The binder covers a surface of helices and loops on 2-oxo-4-hydroxy-4-carboxy-5-ureidoimidazoline decarboxylase from an Acidobacteriota bacterium, where hydrophobic patches lie among charged side chains and exposed backbone. Every complex described here is a computed model, and every binding outcome is a prediction rather than a measurement.

Target sequence: MERVRADAVSADEARALLRSCCGSSRWVDGMMAARPFVTHQGLLEAAQAAFQDFEPADWLEAFRHHPKIGDRDALRAKFADTRHLAAQEQAGVGDASNEMLAALAVENERYHQKFGYIFIVCATGLTAGQMLGMIRARQPNDPATELRTAASEQVKITALRLRGLGE

Starting minibinder, 77 residues: MDDDFLSDEDKEELVDELVSEFNEHEGGEPLSLDEEEREEAKQLIIILYNNVEGDEDAFFSFLFEFLRSIRRRRRRR

Computed backbone of the complex, before any changes:
Amino acid sequence: MERVRADAVSADEARALLRSCCGSSRWVDGMMAARPFVTHQGLLEAAQAAFQDFEPADWLEAFRHHPKIGDRDALRAKFADTRHLAAQEQAGVGDASNEMLAALAVENERYHQKFGYIFIVCATGLTAGQMLGMIRARQPNDPATELRTAASEQVKITALRLRGLGE
Amino acid sequence: MDDDFLSDEDKEELVDELVSEFNEHEGGEPLSLDEEEREEAKQLIIILYNNVEGDEDAFFSFLFEFLRSIRRRRRRR
Repeated sequence: MERVRADAVSADEARALLRSCCGSSRWVDGMMAARPFVTHQGLLEAAQAAFQDFEPADWLEAFRHHPKIGDRDALRAKFADTRHLAAQEQAGVGDASNEMLAALAVENERYHQKFGYIFIVCATGLTAGQMLGMIRARQPNDPATELRTAASEQVKITALRLRGLGE
Repeated sequence: MDDDFLSDEDKEELVDELVSEFNEHEGGEPLSLDEEEREEAKQLIIILYNNVEGDEDAFFSFLFEFLRSIRRRRRRR
């Protein structure tokens, strides 16, 4: 029997765990209705199904609730942890230039002004240069194309978060 | 709803914390950001805060490298 954490906790706890993976109420409600997931494969299949009838407003809700408020406290704790400072040269971001980082900031502001939501990308393993290339490639998209692209990235992010729940 | 959105106040607070932690750890002359640099830091925090799942080391590495690059630029003068 596979261990699915969201099956093993109370309904209130399961809802909170699922909301940490995707902040859309429609998605969370769909996941709660599909519980118990039984296996990790069942969890992932339910996650895909819960996106099926999304309207643009559901995607925008997901983008706004990402990450959760509790993540800010965890983030502050990580700022205080000096081990991050010792490891940073080895984290795969070591060739970022000031010019790349400044450009990323400018493009992020442009993106938000144009589309009305934050730039969504599943960034695990990306360098600053890769992230900059992606936002620049997506800036010219029309609104409908970009919403679909951002939605696809949100699906990837949700899947990563769900894997964090699996064990 | 909008309560979970990262507010401008939250961004300002995170920038202050980031700079404070950088200065405490790095030592030397305290770095302070000018207005433009603060806005750049906010935008980087937005991108990273919303997109770096499960890779907190990358999040901090991007932000600290940004601050180090500002310090290096000032030292070259």

Of the binder's three helices, the second supplies much of the contact: its L44 and I47 rest on the target helix spanning L101 to N108, and its N51 hydrogen-bonds to the backbone of target F119, V121 and A123. Helices 1 and 3 both meet target L75 and F79, and helix 3 also reaches M131. This design is the current lead as we begin.

## Candidate 1: Q43L+L48S

With Q43L+L48S, the predicted affinity of the binder for the target falls. In the current lead, these helix 2 residues both make contact: Q43 hydrogen-bonds to target N108 and E109, and L48 rests against target M131. Leucine cannot make those side-chain bonds, and serine offers little hydrophobic surface. Either loss could matter, but the candidate cannot be placed reliably on the target, so its contacts are unknown.

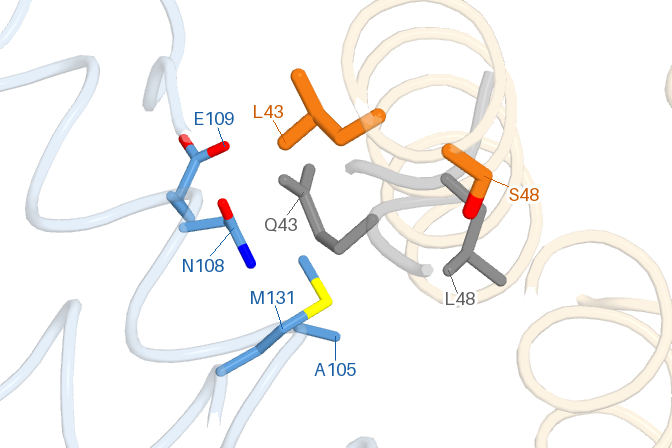
Q43L+L48S near target A105, N108, E109 and M131, with old side chains gray, new ones orange and target residues blue. Here and below, any dashes link polar atoms that lie close in one sampled model; only those that persist from model to model count as bonds in the text.

## Candidate 2: D10E+E65S

Let's talk about D10E+E65S. It leaves predicted binding about the same. Binder position 10, in helix 1, has no lasting target contact with either acid. In helix 3, E65 grazes target V93 and L101, and serine grazes only L101, so there seems little to lose. The current lead stays.

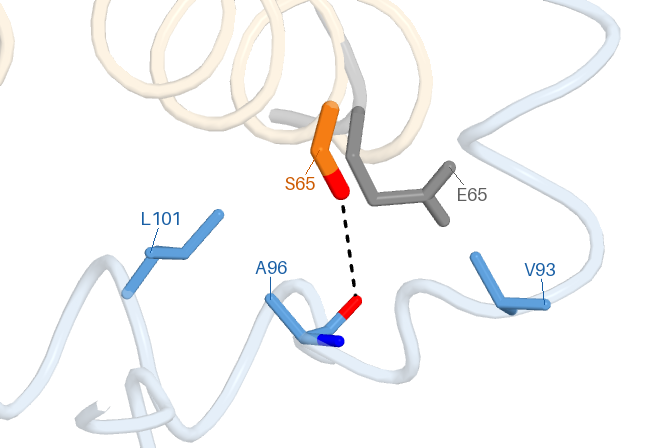
E65S beside target V93, A96 and L101.

## Candidate 3: D3Y+D10E+N50Y

D3Y+D10E+N50Y on the binder: predicted binding is up against the current lead. In helix 2, N50 touches only target I118. Tyrosine there also reaches F63, H66, I120, Q154 and I157, hydrogen-bonding to Q154 and the A62 backbone, while its own backbone bonds to R161. A ring with a polar tip appears well suited to this partly hydrophobic pocket.

Binder Y3 gains a contact with target H112 that aspartate lacks, and E10 remains uninvolved. Y50 is the likeliest contributor, though it is not tested alone. All three changes carry forward.

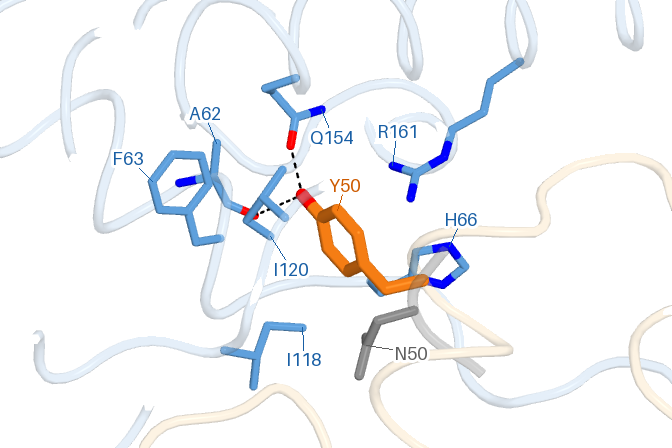
N50Y among target A62, F63, H66, I118, I120, Q154 and R161.

## Candidate 4: D2P+E53P

Predicted binding to the target after D2P+E53P: improved. In the binder loop after helix 2, E53 forms a salt bridge with target R161 and a backbone hydrogen bond to T124. Proline trades these for hydrophobic contact with I157 and L160, and may also stiffen the loop. Binder position 2, previously free, now just brushes target R64. Both prolines are kept, with their separate shares unknown.

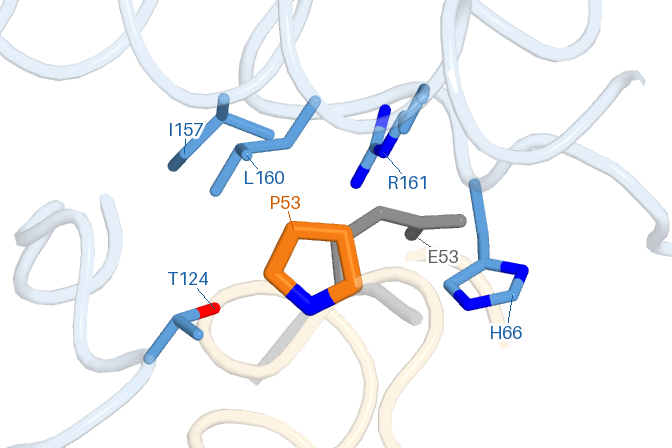
E53P with target H66, T124, I157, L160 and R161.

## Candidate 5: P2S+F62Y

With P2S+F62Y, the modelled affinity falls. F62, in binder helix 3, lies against target L101, T127, A128 and M131. Tyrosine adds a hydrogen bond to the L126 backbone but loses T127 and A128, suggesting that its hydroxyl costs some snug packing. Binder S2 also gives up the faint R64 contact. Two salt bridges appear elsewhere, yet the pair is dropped.

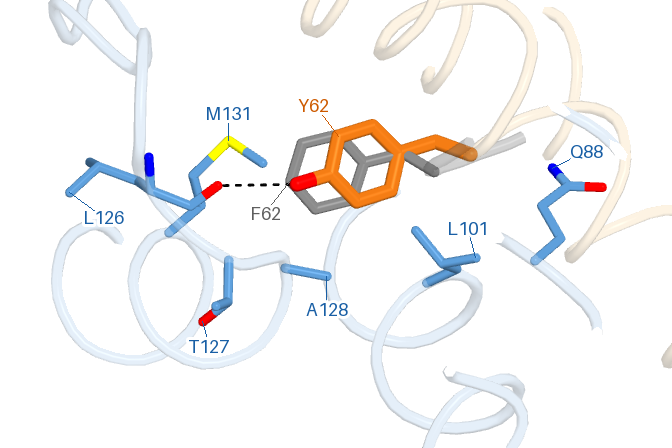
F62Y with target L101, L126, T127, A128 and M131.

## Candidate 6: S69G

Consider S69G. It helps predicted binding and joins the current lead. This helix 3 serine sits against target N98, which glycine hardly reaches, while binder R76 gains a salt bridge to target D95. Glycine usually destabilizes a helix, but removing the side chain may let this helix end settle differently against the target.

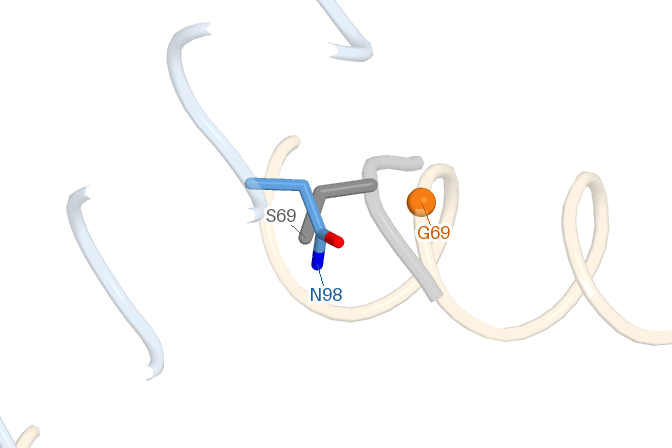
S69G beside target N98.

## Candidate 7: L44I

L44I on the binder: predicted binding is far below that of the current lead. Leucine contacts target L101, L104 and A105, whereas isoleucine misses L104. The two are the same size, but isoleucine branches closer to the backbone, so shape probably matters in this patch. L44 stays.

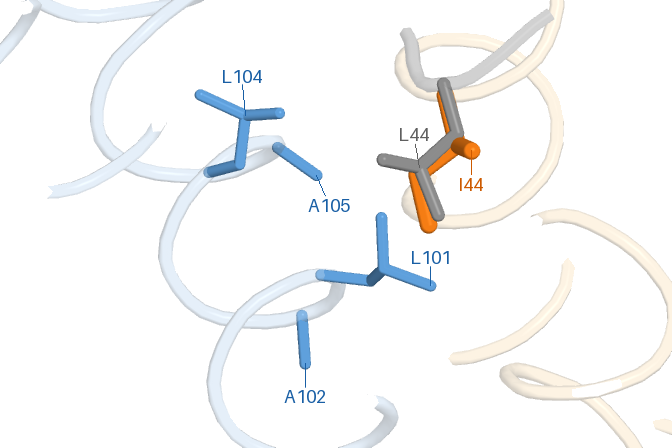
L44I against target L101, A102, L104 and A105.

## Candidate 8: Y50N+D57Y

Computed binding after Y50N+D57Y: greatly reduced. Returning binder position 50 to asparagine leaves only the target I118 contact and the backbone bond to R161. In helix 3, D57 skims target L85, while tyrosine leans on both T82 and L85. Emptying the pocket is the likelier cause and agrees with candidate 3, although D57Y could contribute. Neither change is kept.

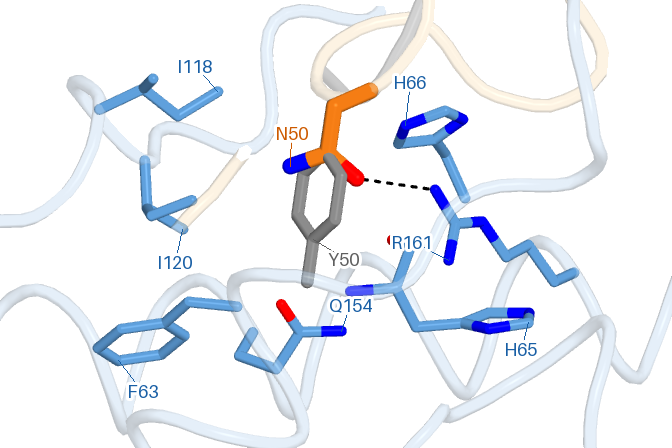
Y50N among target F63, H66, I118, I120, Q154 and R161.

## Candidate 9: Y3F+F59L

With Y3F+F59L, the predicted affinity stays about where it was. Phenylalanine in the binder's opening loop preserves the contact with target H112, suggesting that the hydroxyl is dispensable. In helix 3, leucine gives up only F59's marginal touch on target F79. The current lead is unchanged.

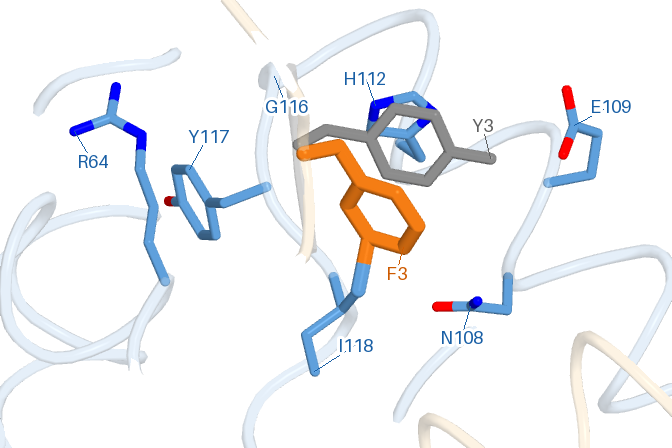
Y3F with target H112 and nearby residues including R64, Y117 and I118.

## Candidate 10: Y3L+E40I

Let's turn to Y3L+E40I. It hurts predicted binding and is set aside. Binder L3 loses target H112, while I40 in helix 2 adds target A102 to the A105 contact that glutamate makes. Among other shifts, binder L44 loses target L104, as in candidate 7. Either the missing ring or altered helix 2 packing could be responsible.

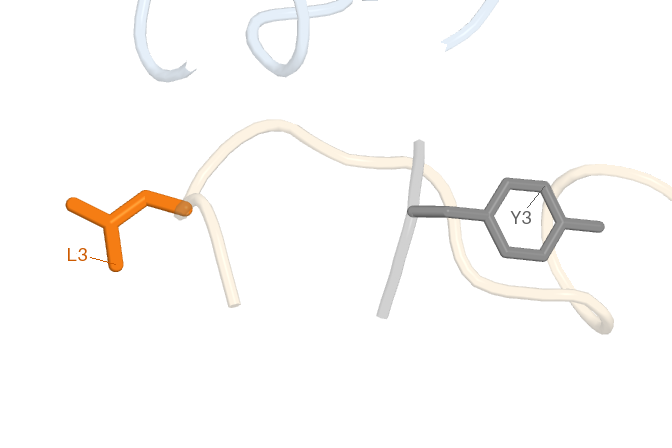
Y3L with the old binder laid onto the new pose, and no target residue near enough to draw.

## Candidate 11: L44A

L44A on the binder: predicted binding is sharply down against the current lead. No dependable model of the complex emerges, but alanine's lone methyl presumably cannot cover target L101, L104 and A105. Together with L44I, this suggests that both leucine's reach and its shape matter, and L44 remains.

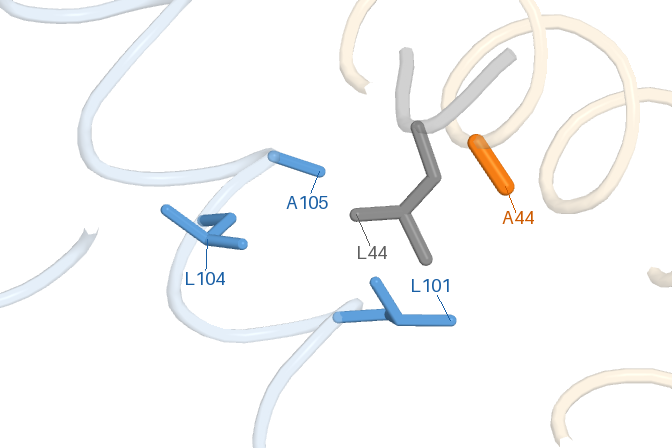
L44A with target L101, L104 and A105.

## Candidate 12: V52N+R71K

Expected binding after V52N+R71K: improved. Binder loop position 52 only grazes target A123 and T124 with either side chain, and position 71 in helix 3 makes no persistent target contact before or after. The contacts do not explain the gain. Both changes carry forward.

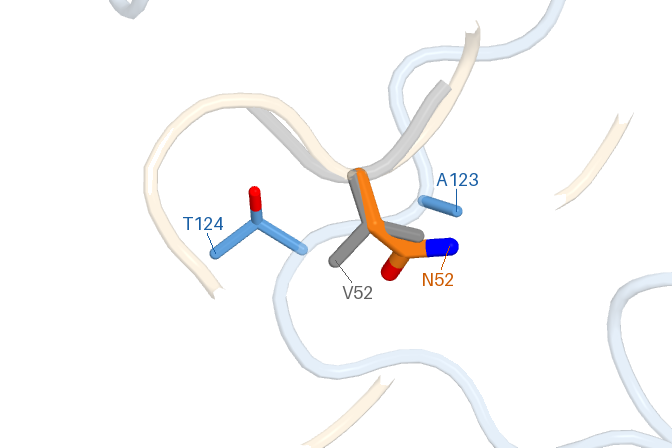
V52N beside target A123 and T124.

## Candidate 13: E24R+Q43F+F66Y

With E24R+Q43F+F66Y, the predicted affinity falls steeply. Binder Q43 touches target A105 and hydrogen-bonds to N108; phenylalanine loses both and puts a nonpolar ring against charged E109. In helix 3, position 66 keeps target L101 and A102 but loses its backbone bond to N98. Binder position 24 stays off the interface. Q43F is a plausible cause, though not isolated, and none of the three is kept.

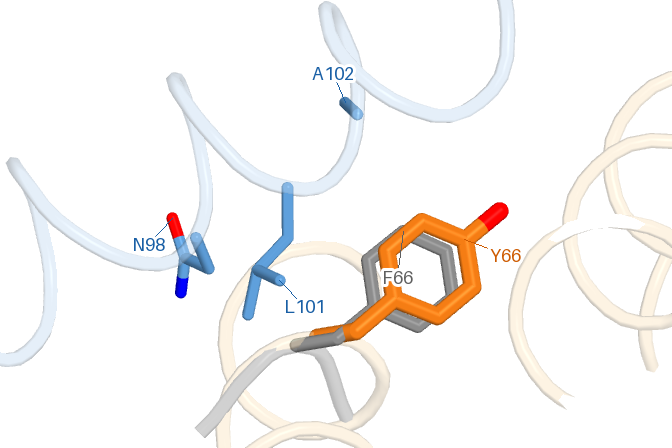
F66Y with target N98, L101 and A102.

## Candidate 14: I47F+A58Q

Now take I47F+A58Q. It badly hurts predicted binding and is discarded. Binder F47 retains isoleucine's contacts with target L104 and N108 and adds F119, V121 and M131. In helix 3, Q58 hydrogen-bonds to the target L126 backbone, where alanine has no stable contact. Added contacts need not mean a better fit: the ring may crowd the target loop that binder N51 holds, though Q58 could share the blame.

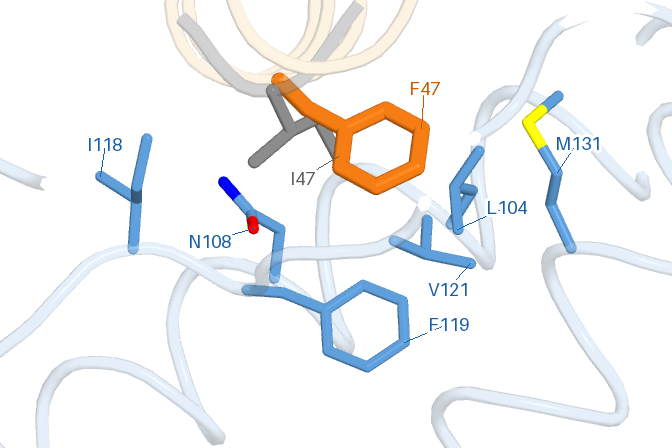
I47F among target L104, N108, I118, F119, V121 and M131.

## Candidate 15: N52L+F66Y

N52L+F66Y on the binder: predicted binding is up against the current lead, and both changes are kept. Binder L52 settles against target A123, a small hydrophobic residue that asparagine only brushes. Y66 preserves phenylalanine's contacts with target L101 and A102 and its backbone bond to N98. The leucine contact may explain the gain, and Y66 is at least tolerated, which points toward the other changes in candidate 13.

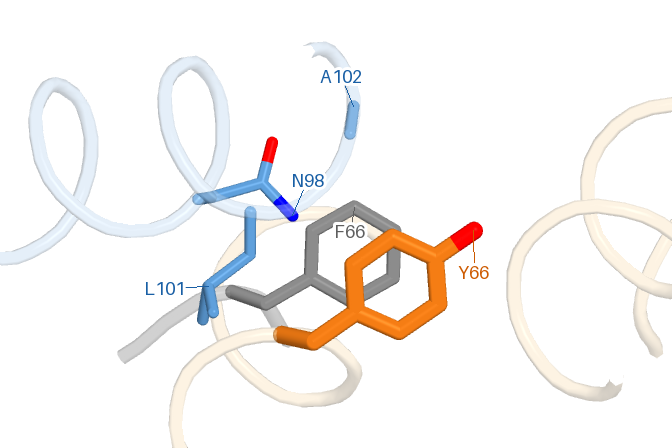
F66Y beside target N98, L101 and A102.

## The final design

Candidate 15 is the best overall, with a confidently modelled interface and predicted binding far better than the start. It carries D2P+D3Y+D10E+N50Y+V52L+E53P+F66Y+S69G+R71K.

Final sequence: MPYDFLSDEEKEELVDELVSEFNEHEGGEPLSLDEEEREEAKQLIIILYYNLPGDEDAFFSFLFEYLRGIKRRRRRR

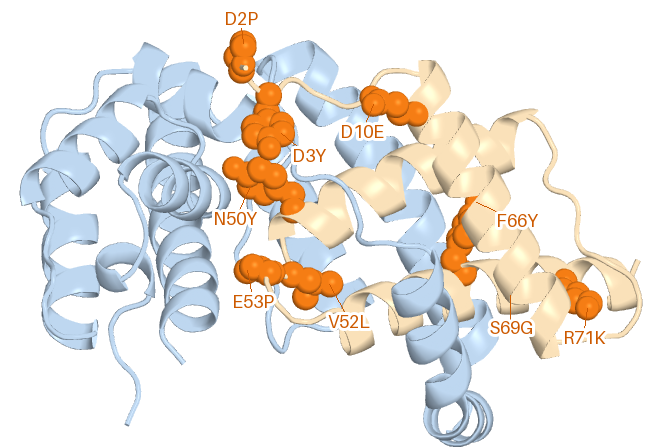
The whole final complex, with the target pale blue, the binder pale orange and side chains that differ from the start as orange spheres.

The predictions favor a binder anchored by helix 2: leucine at 44 against target L101, L104 and A105, a moderately sized isoleucine at 47, and tyrosine at 50 in the pocket around target F63, I120 and Q154. Binder Q43 and N51 supply amide hydrogen bonds, and L48 covers target M131.

Around that core, they favor nonpolar L52 and P53 in the binder loop, phenylalanine at 62, an aromatic ring at 66 and glycine at 69, with arginines at 72 and 76 pairing with target D95. They argue most directly against shortening or rebranching L44. On the less certain evidence of combined changes, they also advise against shrinking position 50, enlarging 47, making 43 hydrophobic or adding a hydroxyl at 62.